Mutating a nanobody against PqqD

The target is pyrroloquinoline quinone biosynthesis protein D (PqqD) from Hyphomicrobiales.

Target sequence: MRPERITITPQCRPCLPRHVRLRFDDLRGTPIVLAPEKVLWPDEISAAILRLCDGTSSVAEIAAELARTYAAPVEEIETDILAFLQDWSDRLLINVNTDHRVSKARS

Starting nanobody, numbered sequentially: QVQLQESGGGLVQAGGSLRLSCAASGSFFSADNMGWYRQAPGKQREFVAISRSKKTDYAGSVKGRFTISRDNAKNTVYLQMNSLEPEDTAVYYCNVIRLDKEYWGQGTQVTVSA

Here is the predicted structure of the unmutated complex.
Amino acid sequence: MRPERITITPQCRPCLPRHVRLRFDDLRGTPIVLAPEKVLWPDEISAAILRLCDGTSSVAEIAAELARTYAAPVEEIETDILAFLQDWSDRLLINVNTDHRVSKARS
Amino acid sequence: QVQLQESGGGLVQAGGSLRLSCAASGSFFSADNMGWYRQAPGKQREFVAISRSKKTDYAGSVKGRFTISRDNAKNTVYLQMNSLEPEDTAVYYCNVIRLDKEYWGQGTQVTVSA
């Protein structure tokens, strides 16, 4: 019973699964996340993280961008982002796009 | 995780002032929403004040008498309470929202005597 949990690292490139969609509700002026069994109302920072989860940006790159946007220490932001994405990955609301399985070990 | 520790409550006569403090542990950044709620005996917990990164907001019953402020370098939010009335008697709770998670302190008692 040791499922192979995906561990989110700064080098991971997170993305939303096809069944999870981030939208903007123009009438309420707020972000919304649609998933098969629930609707989620992320806060401003959570939505900003999710908007950058496009499968091409690494967690480290996302942290650097948000540290600049929110005038915050990048190391602290990265720690919070890793914890947030780990929680979402554990709930199957985030996937990672990794080249390790398709042959490229580019770092 | 965030742990919150309130201080500054106590007994004060009507018309008096108190300053509450809430220190947050762990990392946070200036976009955290930090605020104060209160609960009087036999009543529901009610909103008092909130400090967002660029905006503050107050319950109507305290506007003009209470002032919320924050010191991001110390991870601390303050509530200056002036012109206190017996109706302000309550347990005051600090609240932080970070990445869609809500954290509460244990509360500090404020008692305003006539």

All structures and outcomes here are computed, not measured, so real binding may differ.

Q: What do F28M and A31P in CDR1 do together with R98T in CDR3?

A: Computed binding is about level, and the starting design stays. The nanobody's Ala31 originally rests against the target's Ile45 and Tyr70, while its Phe28 and Arg98 contribute little contact. The mutant's position is uncertain, so its contacts cannot be compared.

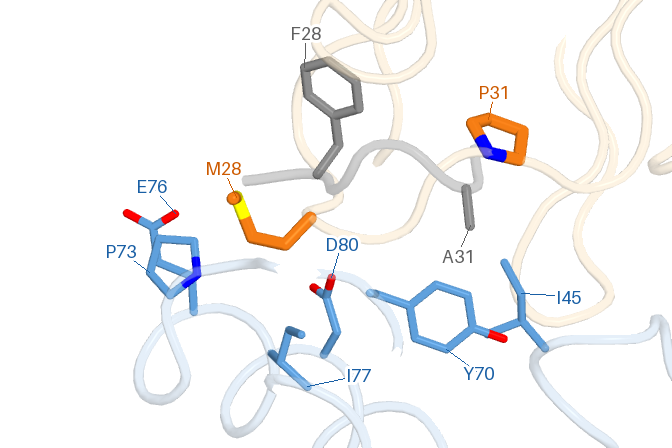
F28M and A31P near the target's Ile45, Tyr70 and Glu76, with old side chains gray, new ones orange and target residues blue. These views use one predicted model apiece and draw its polar contacts as dashes; the text counts only contacts that most of the models share.

Q: What about L99D, D100K and K101N, all in CDR3?

A: Computed binding goes down, and the mutations are dropped. The nanobody's Leu99 sits against the target's Ile45, Asp80 and Phe84, and its Asp100 hydrogen-bonds to the target's Asp43 and Ser46. The mutant cannot be placed reliably, but an aspartate at 99 plausibly suits neither the greasy neighbors nor the acidic one.

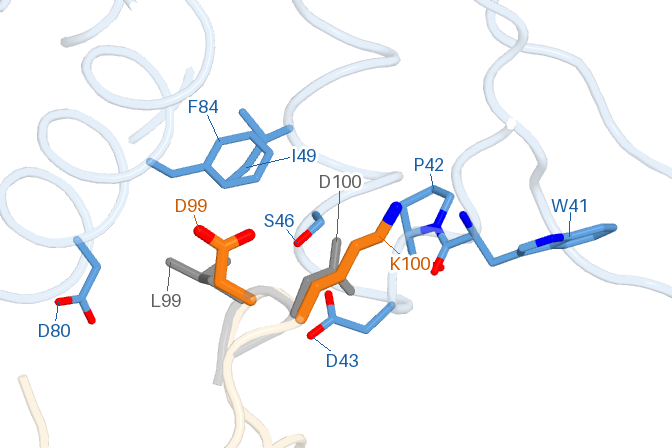
L99D and D100K, overlaid on the earlier pose, near the target's Asp43, Ser46, Asp80 and Phe84.

Q: How do S27R and F29Y in CDR1 fare with L99S in CDR3?

A: This design is expected to be a weaker binder and is set aside. Its placement is unclear, though serine probably cannot cover the target's Ile45 and Phe84 as leucine does. Arginine also replaces a serine that touches the target's Glu76.

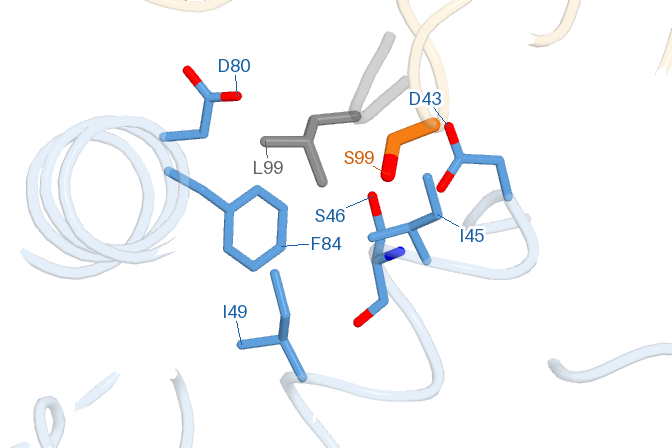
L99S, overlaid on the earlier pose, near the target's Ile45, Asp80 and Phe84.

Q: What happens with S30D in CDR1 and I97F and D100G in CDR3?

A: Computed binding goes up sharply, making this the best design so far. The nanobody shifts on the target. Its Asp30 lies against the target's Tyr70, with a hydrogen bond between their backbones, and its Phe97 presses on the target's Asp43, which isoleucine only grazed. Glycine at 100 keeps a backbone bond to Asp43 while removing a nearby negative charge. CDR1 also gains contact with the target's Pro73 and Glu76. Any of these could contribute.

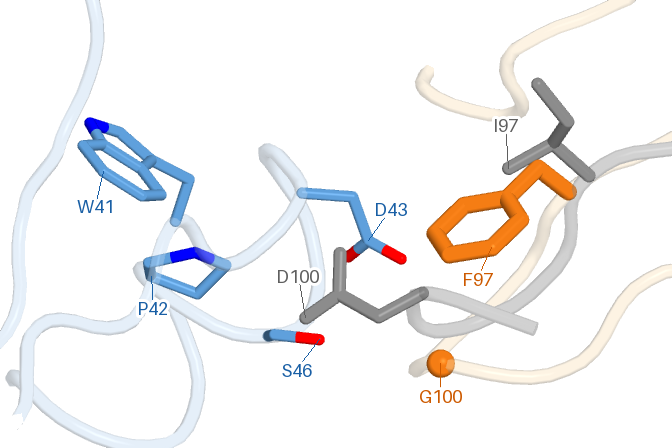
D100G and I97F near the target's Trp41, Pro42, Asp43 and Ser46.

Q: What if F29W and N33Y in CDR1 are combined with S53K in CDR2?

A: The result is expected to be a much weaker binder and is not kept. Beforehand, the nanobody's Phe29 nestles among the target's Ile45, Ala72, Glu76 and Ile77, and its Ser53 hydrogen-bonds to the target's Glu44. All the new side chains are larger, but without a dependable pose the cause is unknown.

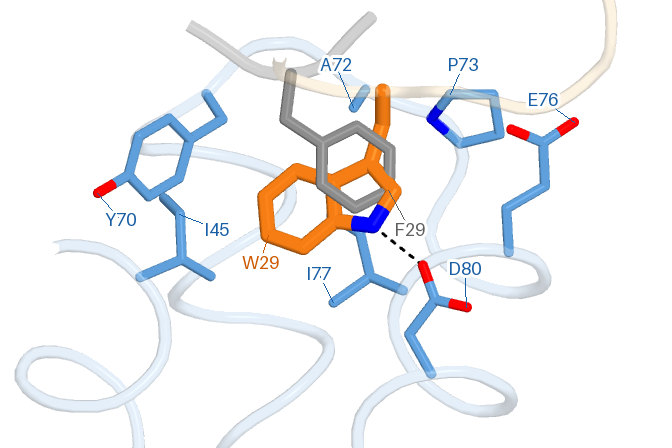
F29W near the target's Ile45, Ala72, Glu76 and Ile77.

Q: And F29W with A31G in CDR1 and G100D in CDR3?

A: Computed binding goes up, and this becomes the best design so far. The nanobody's Trp29 keeps phenylalanine's contacts, reaches the target's Asp80 and hydrogen-bonds to its Glu76, something a phenylalanine ring cannot do. That may outweigh the contact given up at Gly31 and the return of a negative charge beside the target's Asp43. Tryptophan evidently can fit here.

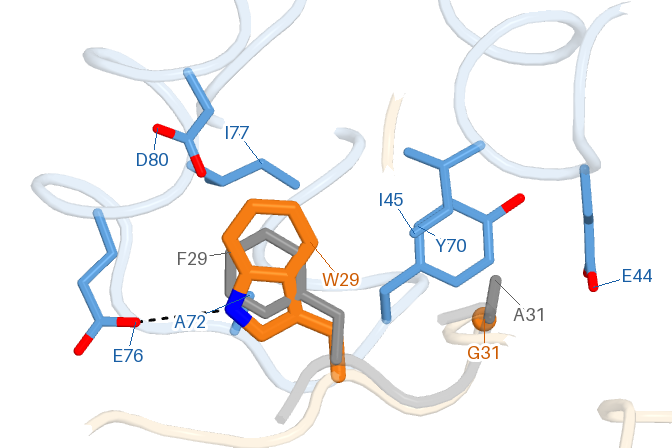
F29W and A31G near the target's Ile45, Tyr70, Glu76 and Asp80.

Q: What comes of W29F and G31R in CDR1 with D100N in CDR3?

A: Computed binding goes down steeply, so none is retained. The model cannot settle on a position for this mutant. Phenylalanine has been accommodated at 29 before, so one suspect is the bulky Arg31, where glycine lay just beside the target's Glu44, Ile45 and Tyr70.

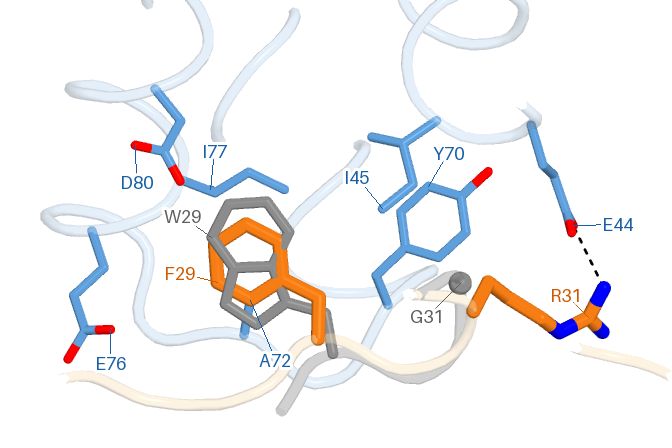
W29F and G31R near the target's Glu44, Ile45, Tyr70 and Glu76.

Q: How about S27V and W29F in CDR1 with S53N in CDR2?

A: This is expected to be a weaker binder and is discarded. The nanobody's Phe29 touches the same residues as tryptophan but lacks its hydrogen bond to the target's Glu76, and Asn53 lets go of the target's Glu44. Val27 still bonds to Glu76 through its backbone. The lost polar contacts may explain the decline.

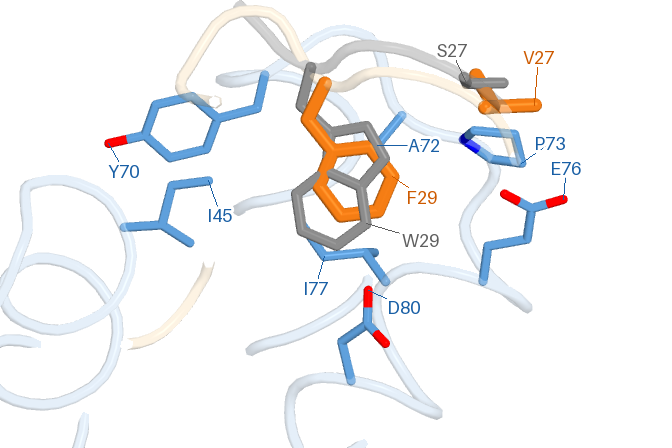
W29F and S27V near the target's Ile45, Pro73, Glu76 and Asp80.

Q: What do F28L in CDR1 and L99Y in CDR3 do?

A: Computed binding goes down a long way, and the pair is dropped. The mutant has no trustworthy pose. The nanobody's Phe28 only brushes the target's Ala71, whereas its Leu99 is tucked against the target's Ile45, Ser46, Asp80 and Phe84, where tyrosine may be too large.

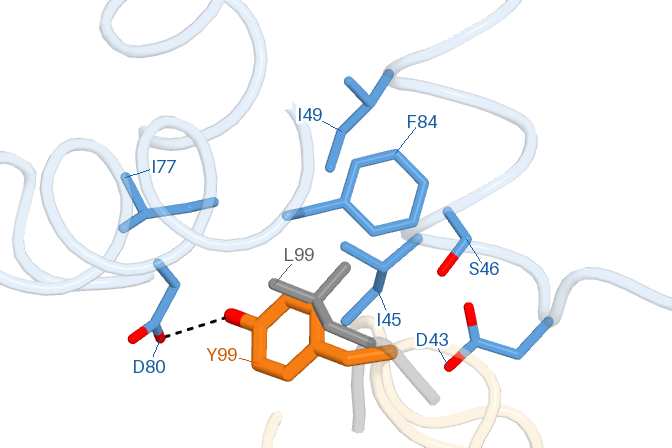
L99Y near the target's Ile45, Ser46, Asp80 and Phe84.

Q: What if F28L is paired with N33Y, also in CDR1?

A: This design is expected to be a stronger binder and takes over as the best design so far. The nanobody's Leu28 stays peripheral. Its Tyr33 lies along the target's Asp43 and Glu44 and hydrogen-bonds to the Glu44 backbone, where the shorter asparagine made little contact. Tyrosine looks the likelier contributor, though it is not tested alone.

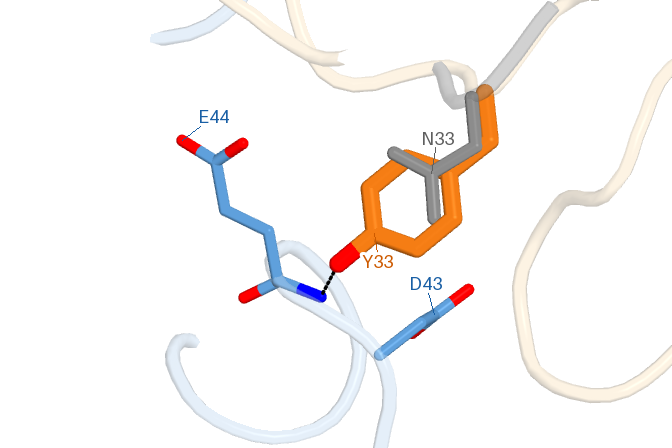
N33Y near the target's Asp43 and Glu44.

Q: What is the effect of S53K and K54R in CDR2 with E102Q in CDR3?

A: Computed binding goes down markedly, and all are rejected. The nanobody's Lys53 trades serine's hydrogen bond for a salt bridge with the target's Glu44, while positions 54 and 102 make no lasting contact. Meanwhile, its Tyr33 loses the bond to the Glu44 backbone. The long lysine may disturb that arrangement, so pairing opposite charges is no guarantee.

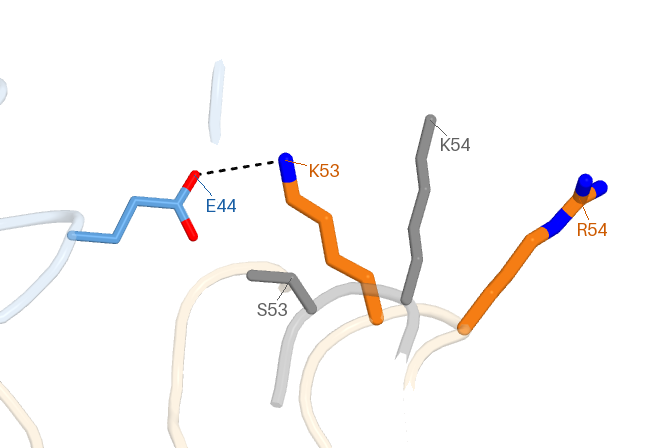
S53K and K54R with the target's Glu44.

Q: What about D30G and D32P in CDR1 with K54R in CDR2?

A: Computed binding goes up, and this is now the best design so far. The nanobody's Gly30 gives up the backbone bond to the target's Tyr70, and neither Pro32 nor Arg54 holds a steady contact. The benefit may be indirect, since glycine and proline can reshape a loop. The nanobody's Trp29 moves off the target's Glu76, meets Tyr70 and hydrogen-bonds to Asp80, while its Phe97 reaches the target's Pro42.

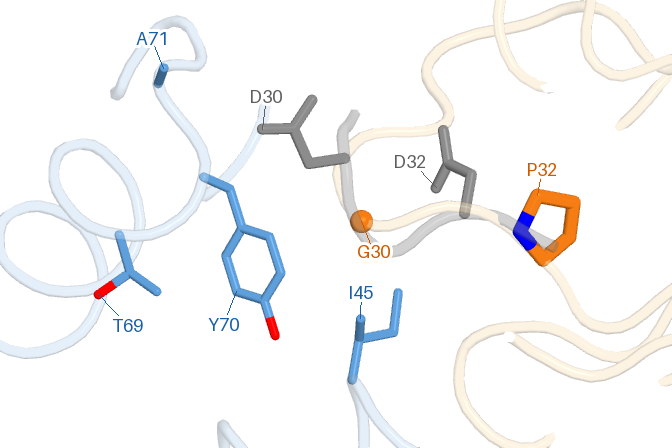
D30G and D32P near the target's Ile45, Thr69, Tyr70 and Ala71.

Q: How does S27T in CDR1 fare with R98F and L99M in CDR3?

A: The design is expected to be a far weaker binder and is not adopted. The nanobody's Phe98 cannot replace arginine's salt bridge to the target's Asp80, and its Ser53 loses the bond to the target's Glu44. Thr27 keeps its bond to the target's Glu76, and Met99 extends to the target's Ile49 and Phe84, apparently without compensating.

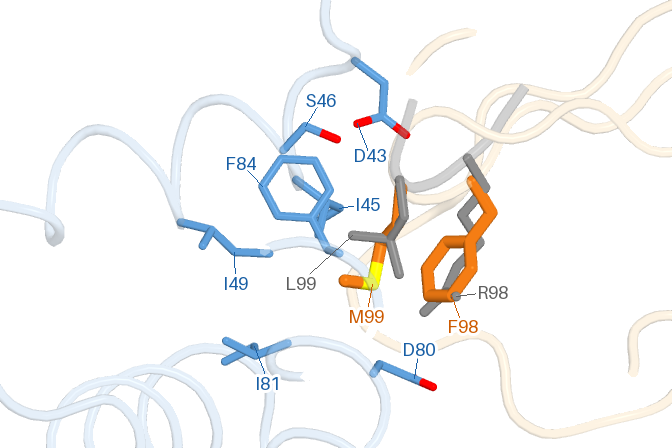
L99M and R98F near the target's Ile45, Ile49, Asp80 and Phe84.

Q: What happens with S53N in CDR2 and R98K and L99I in CDR3?

A: Computed binding goes down heavily, so these are dropped. The nanobody's Asn53 and Lys98 preserve the links to the target's Glu44 and Asp80, and Ile99 adds contact with the target's Ile49 and Phe84. However, Lys98 lacks arginine's contact with the target's Ile45, Tyr33 comes away from Glu44, and Phe97 leaves the target's Pro42. Even conservative swaps seem able to unsettle their neighbors.

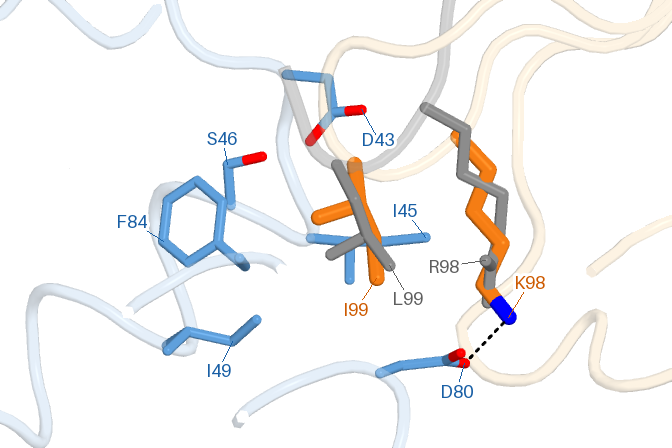
L99I and R98K near the target's Ile45, Ile49, Asp80 and Phe84.

Q: What do Y33H in CDR1, S53I in CDR2 and R98P in CDR3 do?

A: This is expected to be a much weaker binder and is set aside. Its pose is uncertain, but isoleucine and proline side chains cannot make the earlier polar links to the target's Glu44 and Asp80, and histidine has less reach than tyrosine.

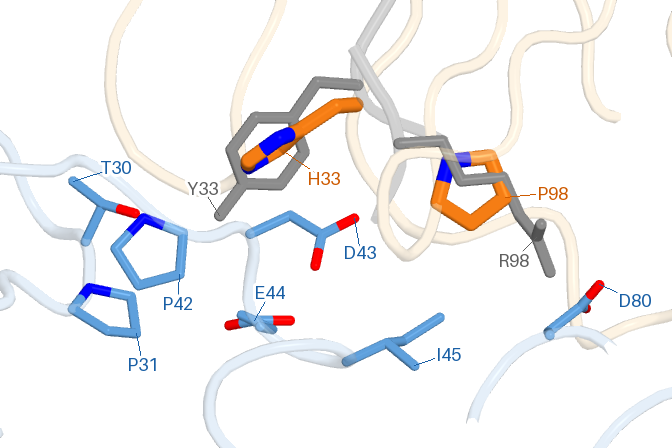
Y33H and R98P near the target's Asp43, Glu44, Ile45 and Asp80.

Q: What about G30L in CDR1 with R98N and D100F in CDR3?

A: Computed binding goes down sharply, and the mutations are not kept. In the best design so far, the nanobody's Asp100 forms a salt bridge with the target's Arg91 and a hydrogen bond with its Trp88. The mutant cannot be positioned with confidence, but losing the charges at both 98 and 100 is probably costly.

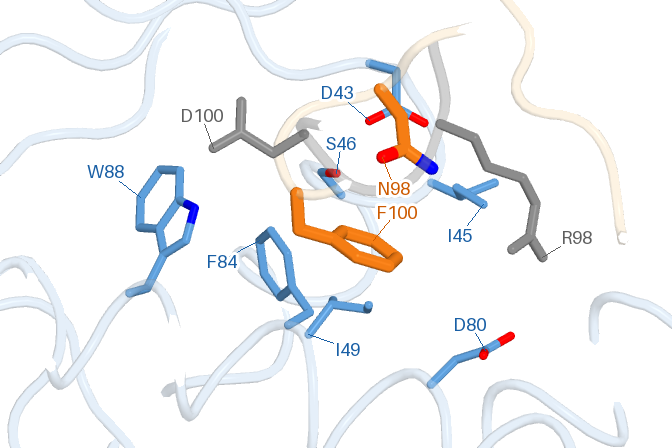
D100F and R98N, overlaid on the earlier pose, near the target's Asp43, Asp80, Phe84 and Trp88.

The best design overall carries F28L, F29W, S30G, A31G, D32P, N33Y, K54R and I97F. It has a confidently modelled interface and is expected to be a much stronger binder than the start.

Final sequence: QVQLQESGGGLVQAGGSLRLSCAASGSLWGGPYMGWYRQAPGKQREFVAISRSRKTDYAGSVKGRFTISRDNAKNTVYLQMNSLEPEDTAVYYCNVFRLDKEYWGQGTQVTVSA

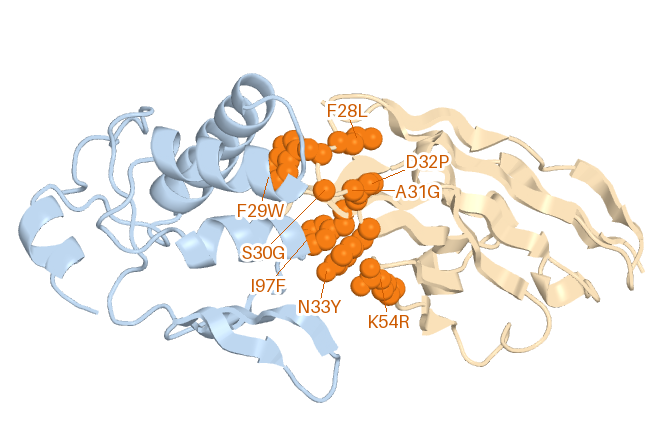
The final complex, with the target pale blue, the nanobody pale orange and side chains that differ from the start as orange spheres.

The predictions favor a nanobody that covers the target's hydrophobic residues while bonding to the charged ones around them. In CDR1, that means tryptophan at 29 against the target's Ile45, Leu66, Tyr70 and Ile77, glycines at 30 and 31, and tyrosine at 33 along the target's Asp43 and Glu44. Small serines at 27 and 53 bond to the target's Glu76 and Glu44. In CDR3, they favor phenylalanine at 97 over the target's Pro42 and Asp43, arginine at 98 for its Asp80, leucine at 99 against its Ile45, and aspartate at 100 for its Trp88 and Arg91.

The predictions discourage bulky side chains at 31 or 53, replacing Leu99, and removing the charges at 98 and 100 once their salt bridges have formed. Because mutations always come in groups here, each preference for a single position remains an inference.